# Mutating a nanobody against a Pseudomonas LysR-type protein

The target is an HTH lysR-type domain-containing protein from Pseudomonas: MSNPPLVPLHTLWFFEAVARQKSFTKASRVLSVTQSAVSKQVKNLESNLGLELFERRGPEVALTEAGAMLLECVQPMLLALNQTVQSLKRR

The starting nanobody, numbered sequentially rather than by an antibody scheme: EVQLQESGGGLVQAGGSLRLSCAASGSISSAAAAGWYRQAPGKQREVVAVIYSSGRQQYVDSVKGRFTISRDNAKNTVYLQMNSLKPEDTAVYYCNVMQDFGTGKSEWGKGTLVTVSS

Backbone model:
Amino acid sequence: MSNPPLVPLHTLWFFEAVARQKSFTKASRVLSVTQSAVSKQVKNLESNLGLELFERRGPEVALTEAGAMLLECVQPMLLALNQTVQSLKRR
Amino acid sequence: EVQLQESGGGLVQAGGSLRLSCAASGSISSAAAAGWYRQAPGKQREVVAVIYSSGRQQYVDSVKGRFTISRDNAKNTVYLQMNSLKPEDTAVYYCNVMQDFGTGKSEWGKGTLVTVSS
């Protein structure tokens, strides 16, 4: 039996979009899903980690310290994945 | 969709410096990543440096301490400062911008040649 992943990997796309857009609403538009779907996926990630990744600071959503640490890992990982997929598609 | 134009390449002696610029035709302030890549004759294109929307920078080991990536969002421009150039740095340098990781689509420049002579 393989071990489960440390985090629900699909949630990382939602987390990254919210972090970059500084808004759940803007992230939902970029991802073409509802805001409630984005919120649910981010909550799933936070529950899995036992940590909050976002906090409100006035009108914009801001990263917590844990959120900032996670983003430093997630963005390079997603870039590498996208680059590899694009390379595979080019032959 | 933006168009990218590199400039600043040329012939330089080993130990010299060059600054490459990548001007975008539209906003790149919300781009998930922007970067510089290079391709030497007969070799595959390789990453040189990347800057993320977070401000984090990454470099290939061979250029660490010598090259610096930066961007100016007001000018929609990405820069690569290349110091202590070596003949091994000779390549065509390409700019790439990825607006969103979800789509995976990249915008590429046409490239600028850097030749480092000994």
């Amino acid at each position: 039996m393989s071990n489960p992943p440390l985090v629900p990997l699909h949630t990382l796309w939602f987390f990254e979009a919210v972090a970059r857009q500084k808004s759940f609403t803007k992230a939902s538009r970029v991802l073409s899903v509802t805001q409630s779907a984005v919120s649910k996926q981010v909550k799933n990630l936070e529950s899995n980690l036992g940590l909050e990744l976002f906090e409100r600071r006035g009108p914009e959503v801001a990263l917590t310290e844990a959120g900032a640490m996670l983003l430093e890992c997630v963005q390079p990982m997603l870039l590498a994945l996208n680059q590899t997929v694009q390379s595979l598609k080019r032959r | 969709e933006v168009q990218l134009q590199e400039s600043g390449g040329g012939l330089v002696q080993a130990g010299g410096s060059l600054r490459l610029s990548c001007a975008a035709s539209g906003s790149i302030s919300s781009a998930a990543a922007a970067g510089w890549y290079r391709q030497a004759p007969g070799k595959q294109r390789e990453v040189v440096a990347v800057i993320y929307s977070s401000g984090r920078q990454q470099y290939v080991d061979s250029v660490k301490g010598r090259f610096t990536i930066s961007r100016d969002n007001a000018k929609n421009t990405v820069y690569l400062q290349m110091n202590s150039l070596k003949p091994e740095d000779t390549a065509v340098y390409y700019c790439n911008v990825m607006q969103d990781f979800g789509t995976g689509k990249s915008e590429w420049g046409k490239g600028t040649l850097v030749t480092v002579s000994s």

Every structure and binding effect described here is computed, not measured.

## Candidate 1

What are the binder mutations R to K at position 56 and G to I at position 102 likely to do to binding?

Likely enhance it, and this candidate becomes the parent, the design that further mutations build on. In CDR3, G102 only grazes target W13, whereas isoleucine packs against W13 and L31. In CDR2, K56 trades arginine's hydrogen bond to the target's E72 backbone for packing on E72 and P76. Covering more hydrophobic surface plausibly helps, though neither mutation is tested alone.

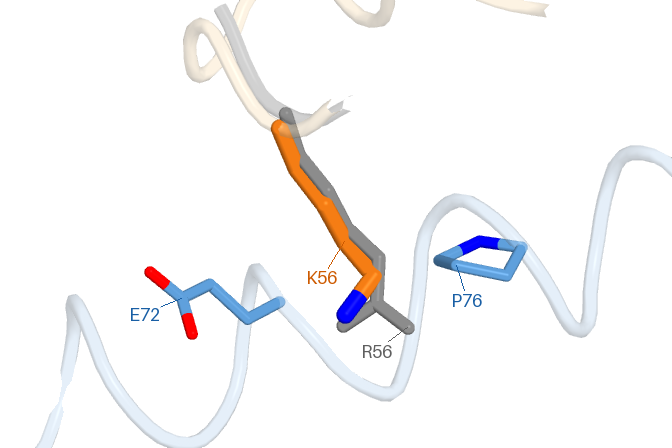
R to K at position 56, with the old side chain gray, the new one orange, and target E72 and P76 blue. These views use one predicted model apiece and draw its polar contacts as dashes; the text counts only contacts that most of the models share.

## Candidate 2

What affinity change is expected from Y to L at position 52 with I to T at position 102?

A decrease. L52 in CDR2 still meets target Q75, P76 and L79, and T102 still meets W13 and L31, but binder S54, Q58 and M98 lose packing contacts. The smaller side chains may fill these patches less well.

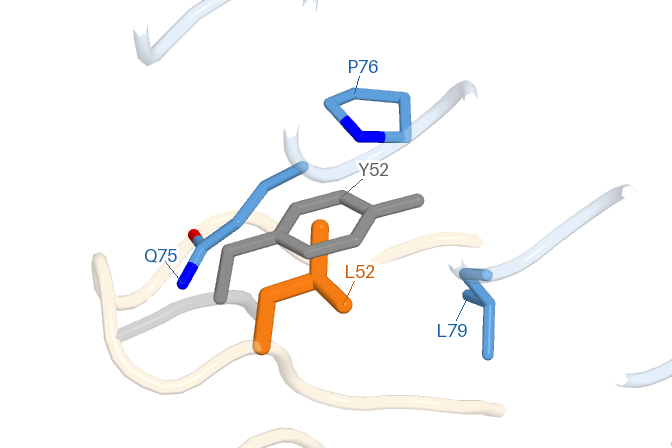
Y to L at position 52, beside target Q75, P76 and L79.

## Candidate 3

Is the binder weaker or stronger with Y to Q at position 52 and I to R at position 102?

Weaker, by prediction. Q52 hydrogen-bonds to the target's Q75 backbone but lets go of P76, while R102 adds target F14 and a hydrogen bond to the L31 backbone. Binder Y37 and S54 lose hydrogen bonds. Placing polar groups on greasy surfaces may cost more than the new bonds repay.

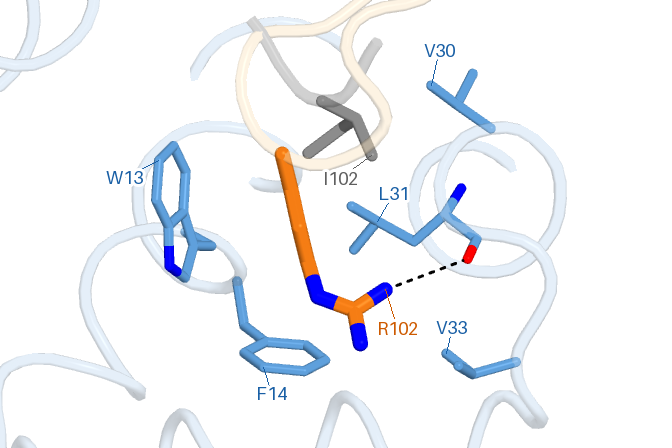
I to R at position 102, near target W13, F14 and L31.

## Candidate 4

Is it true that S to K at position 54 and F to K at position 101 would impair recognition of the target?

Yes, severely in the prediction, which finds no reliable placement for the binder. In the parent, S54 hydrogen-bonds to target Q75, and F101 nestles among target W13, E16, Q75, L78 and L79. Charged lysine probably suits that largely hydrophobic pocket poorly, although either mutation could be responsible.

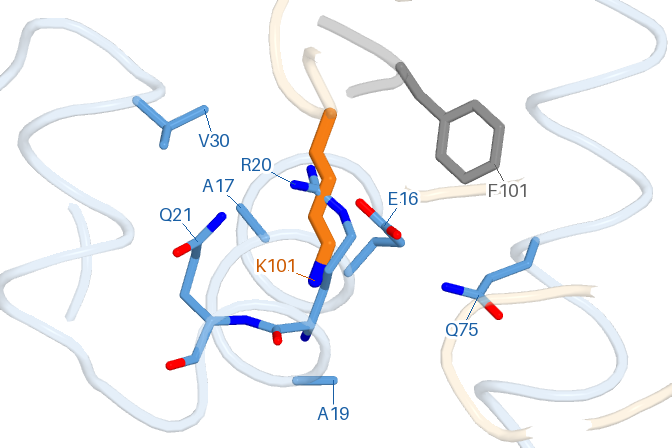
F to K at position 101, overlaid on the parent's pose near target E16, R20 and Q75.

## Candidate 5

How are D to E at position 100 and I to M at position 102 likely to affect binding?

They likely enhance it, and both join K56 in the new parent. Where D100 rests on target V30, the longer glutamate reaches L31 and forms a salt bridge with R20, despite approaching the negatively charged E16. Flexible M102 keeps target W13 and L31 and adds F14. Either CDR3 change might outweigh the lost hydrogen bond between the binder's G104 backbone and target Q86.

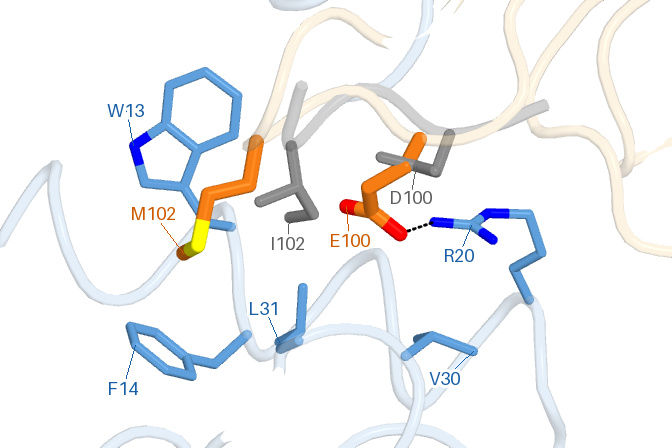
D to E at position 100 and I to M at position 102, with target W13, F14, R20 and L31.

## Candidate 6

What is expected of affinity with S to N at position 30 and G to P at position 104?

A large decrease. In CDR1, N30 keeps serine's backbone hydrogen bond with target R20, and in CDR3, P104 presses against target N82, which glycine only brushes. These contacts do not explain the drop; proline may restrict the loop's shape.

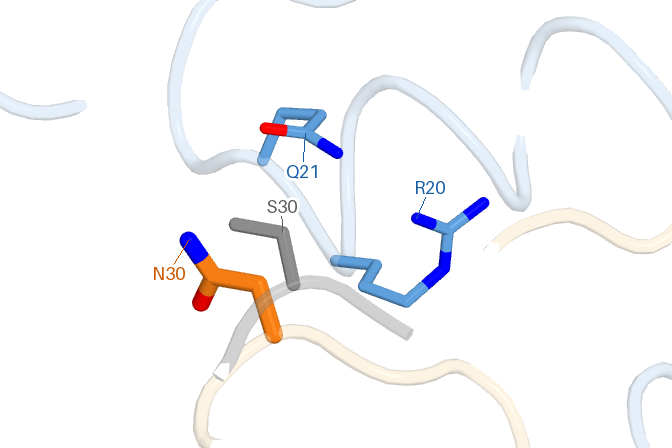
S to N at position 30, beside target R20 and Q21.

## Candidate 7

Is binding weaker or stronger with E to W at position 100 and G to T at position 104?

Much weaker, as modelled. W100 retains contact with target L31 but cannot form the salt bridge to R20, and T104 finds no stable partner. Binder F101 loses its backbone hydrogen bond to target N82, and M102 loses target F14 and L31, suggesting that CDR3 sits less snugly.

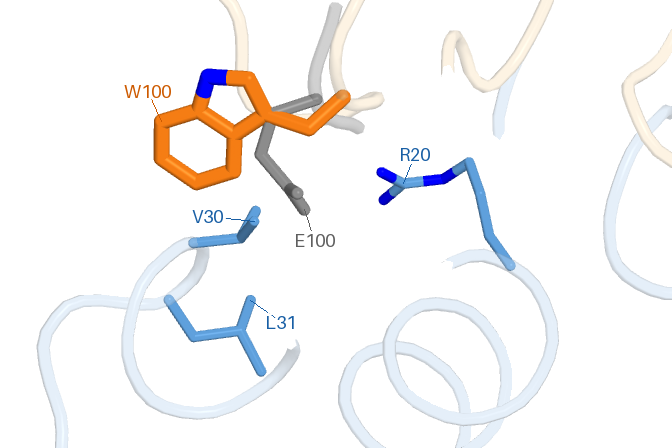
E to W at position 100, near target R20, V30 and L31.

## Candidate 8

Would A to L at position 32 and Y to L at position 52 impair recognition?

Yes, predicted recognition suffers greatly, and no convincing complex emerges. The parent's small A32 in CDR1 lies against target R20, so leucine may crowd that spot, while the binder also gives up the aromatic ring covering target Q75, P76 and L79.

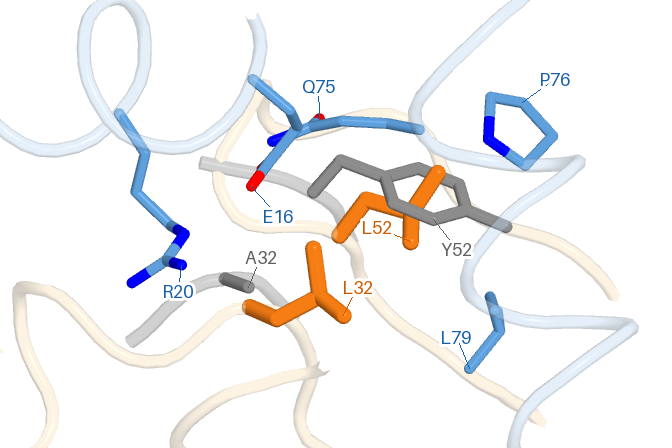
A to L at position 32 and Y to L at position 52, with target R20, Q75, P76 and L79.

## Candidate 9

What are Y to T at position 52 and S to I at position 54 likely to do to binding?

Likely nothing much, so the parent stays. T52 loses target P76 but hydrogen-bonds to Q75. I54 exchanges serine's side-chain hydrogen bond for packing on target L71, E72 and Q75. Binder K56 gains a salt bridge to target E72, while Y37 loses its hydrogen bond to target Q83. Gains and losses appear to cancel.

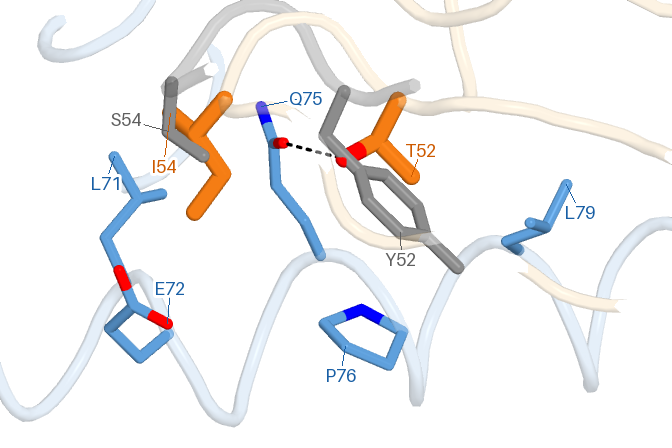
Y to T at position 52 and S to I at position 54, along target L71, E72, Q75, P76 and L79.

## Candidate 10

What affinity change is expected from A to L at position 32 with Y to M at position 52?

A steep decrease. The binder's placement is too uncertain to say what replaces the contacts of A32 with target R20 or Y52 with target Q75, P76 and L79. Sharing L32 with candidate 8 makes crowding there a plausible cause.

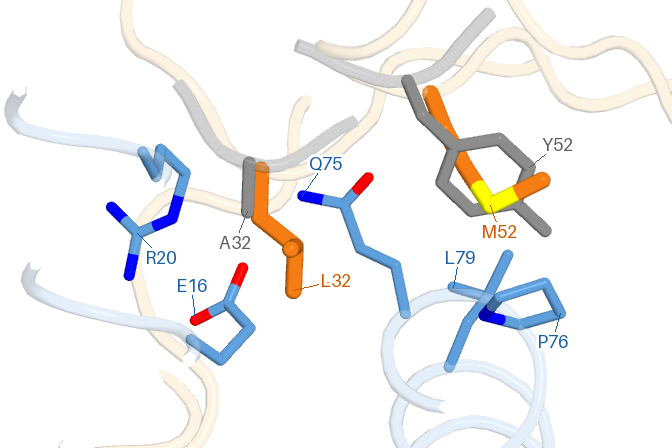
A to L at position 32 and Y to M at position 52, with target R20, Q75, P76 and L79.

## Candidate 11

Do S to A at position 30 and F to L at position 101 make the binder weaker or stronger?

Weaker, the prediction says. A30 preserves the backbone hydrogen bond with target R20. L101 stays among target W13, E16, L78 and L79 but no longer reaches Q75, so leucine probably fills the pocket less completely than phenylalanine.

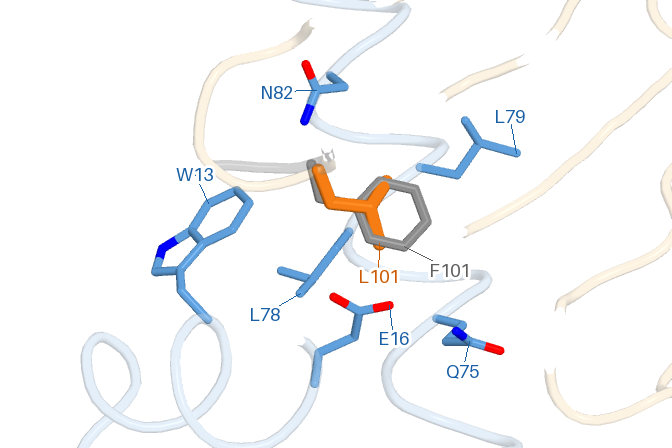
F to L at position 101, among target W13, E16, Q75, L78 and L79.

## Candidate 12

Is it true that Y to T at position 52 with G to P at position 104 would impair recognition?

True, and the computed loss is large. T52 hydrogen-bonds to target Q75 but supplies none of tyrosine's packing, while P104 again leans on target N82. Threonine is tolerated alongside I54 in candidate 9, so the proline, the absence of I54, or both may be to blame.

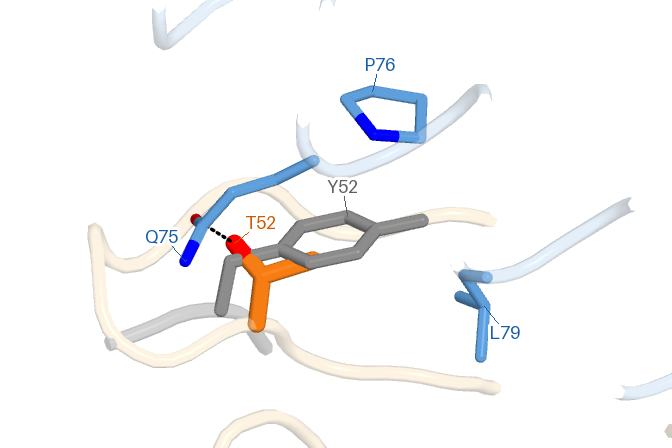
Y to T at position 52, facing target Q75, P76 and L79.

## Candidate 13

How is binding likely to respond to S to H at position 30 and G to Q at position 104?

Likely hardly at all, and the parent is kept. H30 maintains the backbone hydrogen bond with target R20, as every residue tried there does. Q104 merely skims target N82, V85 and K89, adding little to glycine's faint contact.

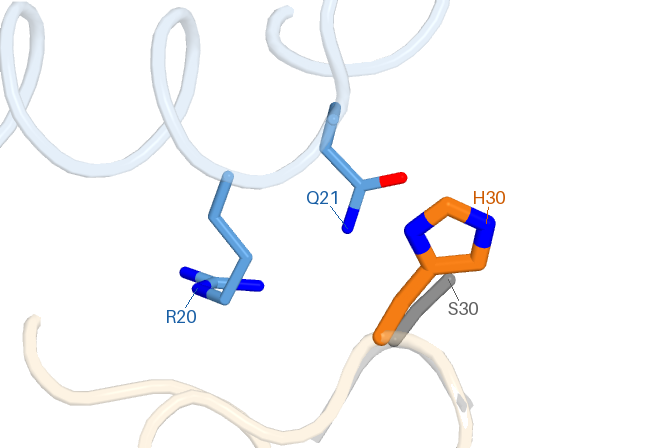
S to H at position 30, beside target R20 and Q21.

## Candidate 14

What is the expected affinity change for Y to G at position 52 and K to G at position 56?

A large decrease. The glycines scarcely reach target L79, giving up the packing around P76 and the hydrogen bond to the E72 backbone. Binder S54 and F101 also lose contacts with target Q75. Besides removing side chains, glycine may make CDR2 too floppy.

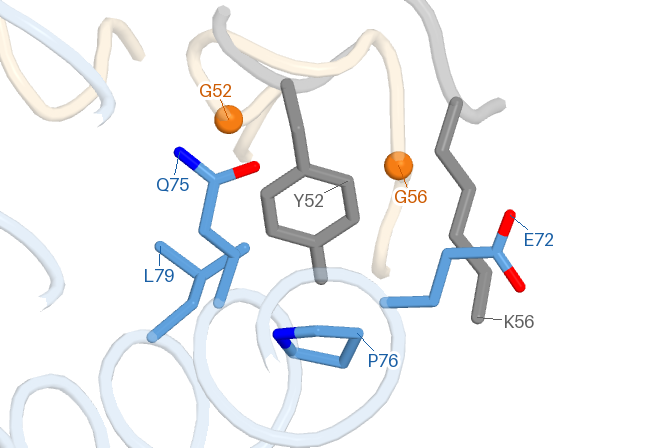
Y to G at position 52 and K to G at position 56, opposite target E72, Q75, P76 and L79.

## Candidate 15

Is binding weaker or stronger after Y to D at position 52 and S to W at position 53?

Far weaker, as computed. W53 swaps serine's hydrogen bond to target Q75 for one to E16 and spreads over A19, R20, L71 and Q75. D52 hydrogen-bonds to target Q75 but abandons P76 and L79. Tryptophan's added contacts do not rescue the pair, perhaps because a charge now sits beside that hydrophobic patch.

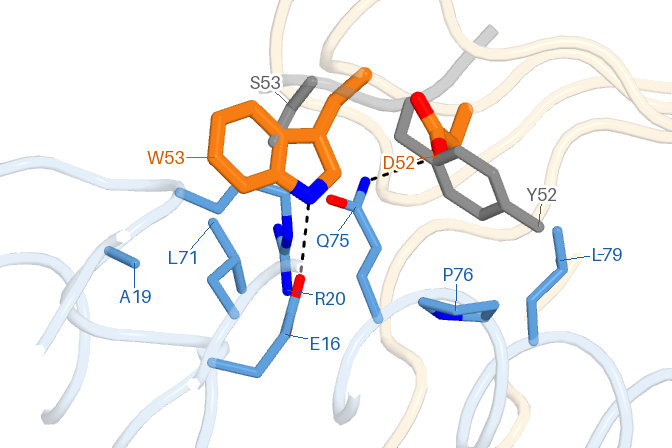
Y to D at position 52 and S to W at position 53, with target E16, R20, L71, Q75 and L79.

## Candidate 16

Would Y to K at position 52 and S to E at position 53 impair recognition?

Yes, badly in the model, leaving no trustworthy bound arrangement. The parent's Y52 covers target P76 and L79, and its compact S53 fits against target R20 and Q75. Long, charged side chains may be hard to accommodate there.

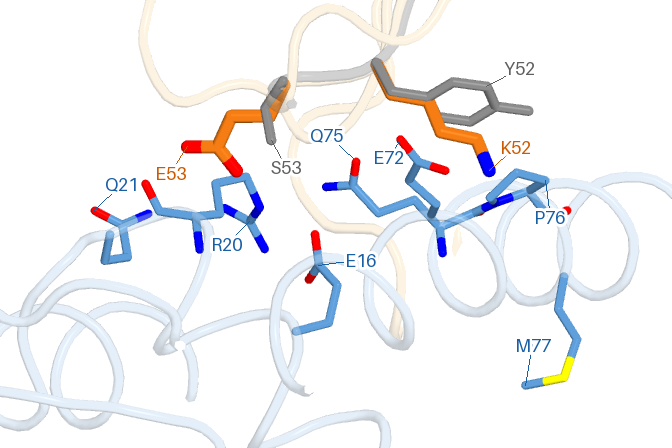
Y to K at position 52 and S to E at position 53, overlaid on the parent's pose near target R20, Q75 and P76.

## Candidate 17

What are V to L at position 50 and F to G at position 101 likely to do to binding?

Likely diminish it sharply, and the binder cannot be placed with confidence. Glycine removes the ring that fills the pocket lined by target W13, L78 and L79. That seems the larger disruption, but enlarging V50, a CDR2 residue resting on target L79, may contribute.

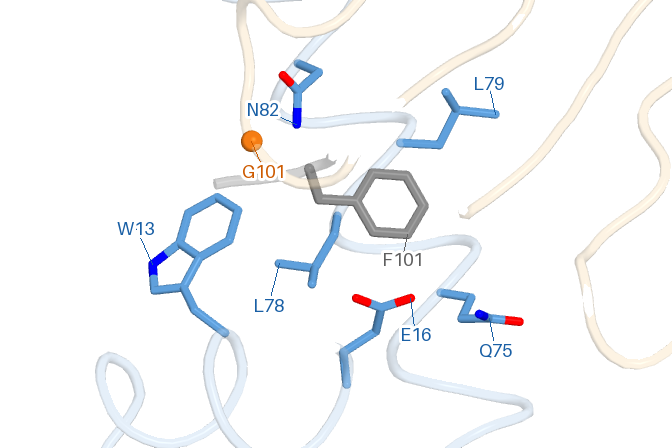
F to G at position 101, overlaid on the parent's pose among target W13, L78, L79 and N82.

## Candidate 18

How is affinity expected to change with Y to L at position 52 and E to Y at position 100?

It is expected to fall steeply. L52 keeps tyrosine's partners, although binder S54 loses its backbone hydrogen bond with target Q75. Y100 rests on target V30 instead of L31 and forfeits the R20 salt bridge. As in candidate 7, an aromatic residue seems a poor substitute for glutamate.

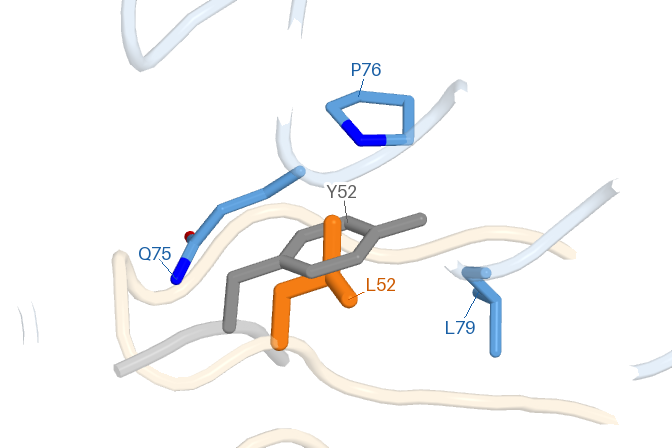
Y to L at position 52, against target Q75, P76 and L79.

## Candidate 19

Is the binder weaker or stronger with Q to W at position 99 and F to V at position 101?

Much weaker, by prediction. W99 in CDR3 gains a backbone hydrogen bond with target R20, which glutamine only grazes. However, V101 falls short of target Q75 and L79, and binder M102 loses target F14. An underfilled pocket is again a reasonable explanation.

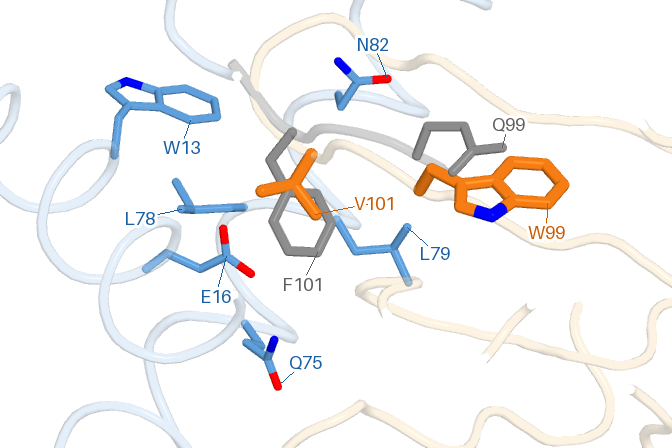
Q to W at position 99 and F to V at position 101, with target W13, E16, Q75, L78 and L79.

## Which design comes out best?

Candidate 5, predicted to bind far better than the starting nanobody, with a confidently modelled interface. It carries R to K at position 56, D to E at position 100 and G to M at position 102.

Its sequence: EVQLQESGGGLVQAGGSLRLSCAASGSISSAAAAGWYRQAPGKQREVVAVIYSSGKQQYVDSVKGRFTISRDNAKNTVYLQMNSLKPEDTAVYYCNVMQEFMTGKSEWGKGTLVTVSS

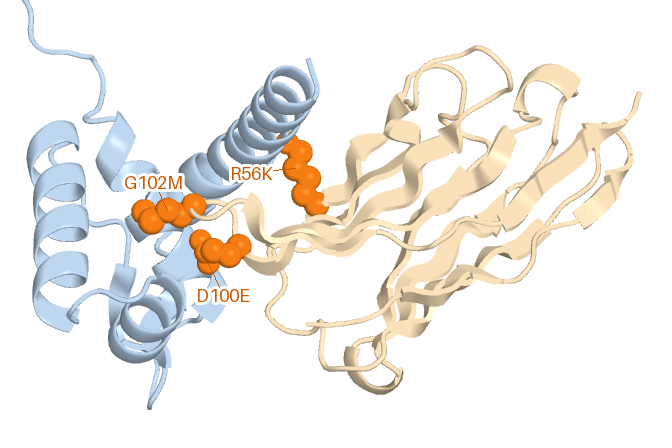
The final complex, with the target pale blue, the binder pale orange and the side chains that differ from the start as orange spheres.

## What does this target want from a binder?

The predictions favor hydrophobic packing by CDR3 and CDR2 on the target's helices, supported by polar contacts. Because mutations come in pairs, each position's preference is an inference.

In CDR3, they favor phenylalanine at 101 for the pocket formed by target W13, L78 and L79, a long hydrophobic residue such as methionine at 102 for target W13, F14 and L31, and glutamate at 100 to pair with target R20.

In CDR2, they favor tyrosine at 52 over target P76 and L79, serines at 53 and 54 to hydrogen-bond with target Q75, and lysine at 56 beside target E72. Threonine at 52 with isoleucine at 54 does about as well. Binder position 30, which bonds through backbone atoms, accepts histidine.

The predictions argue against shrinking or charging binder position 101, placing aromatics at 100, putting glycine or a charge at 52, enlarging A32 to leucine, and introducing proline at 104.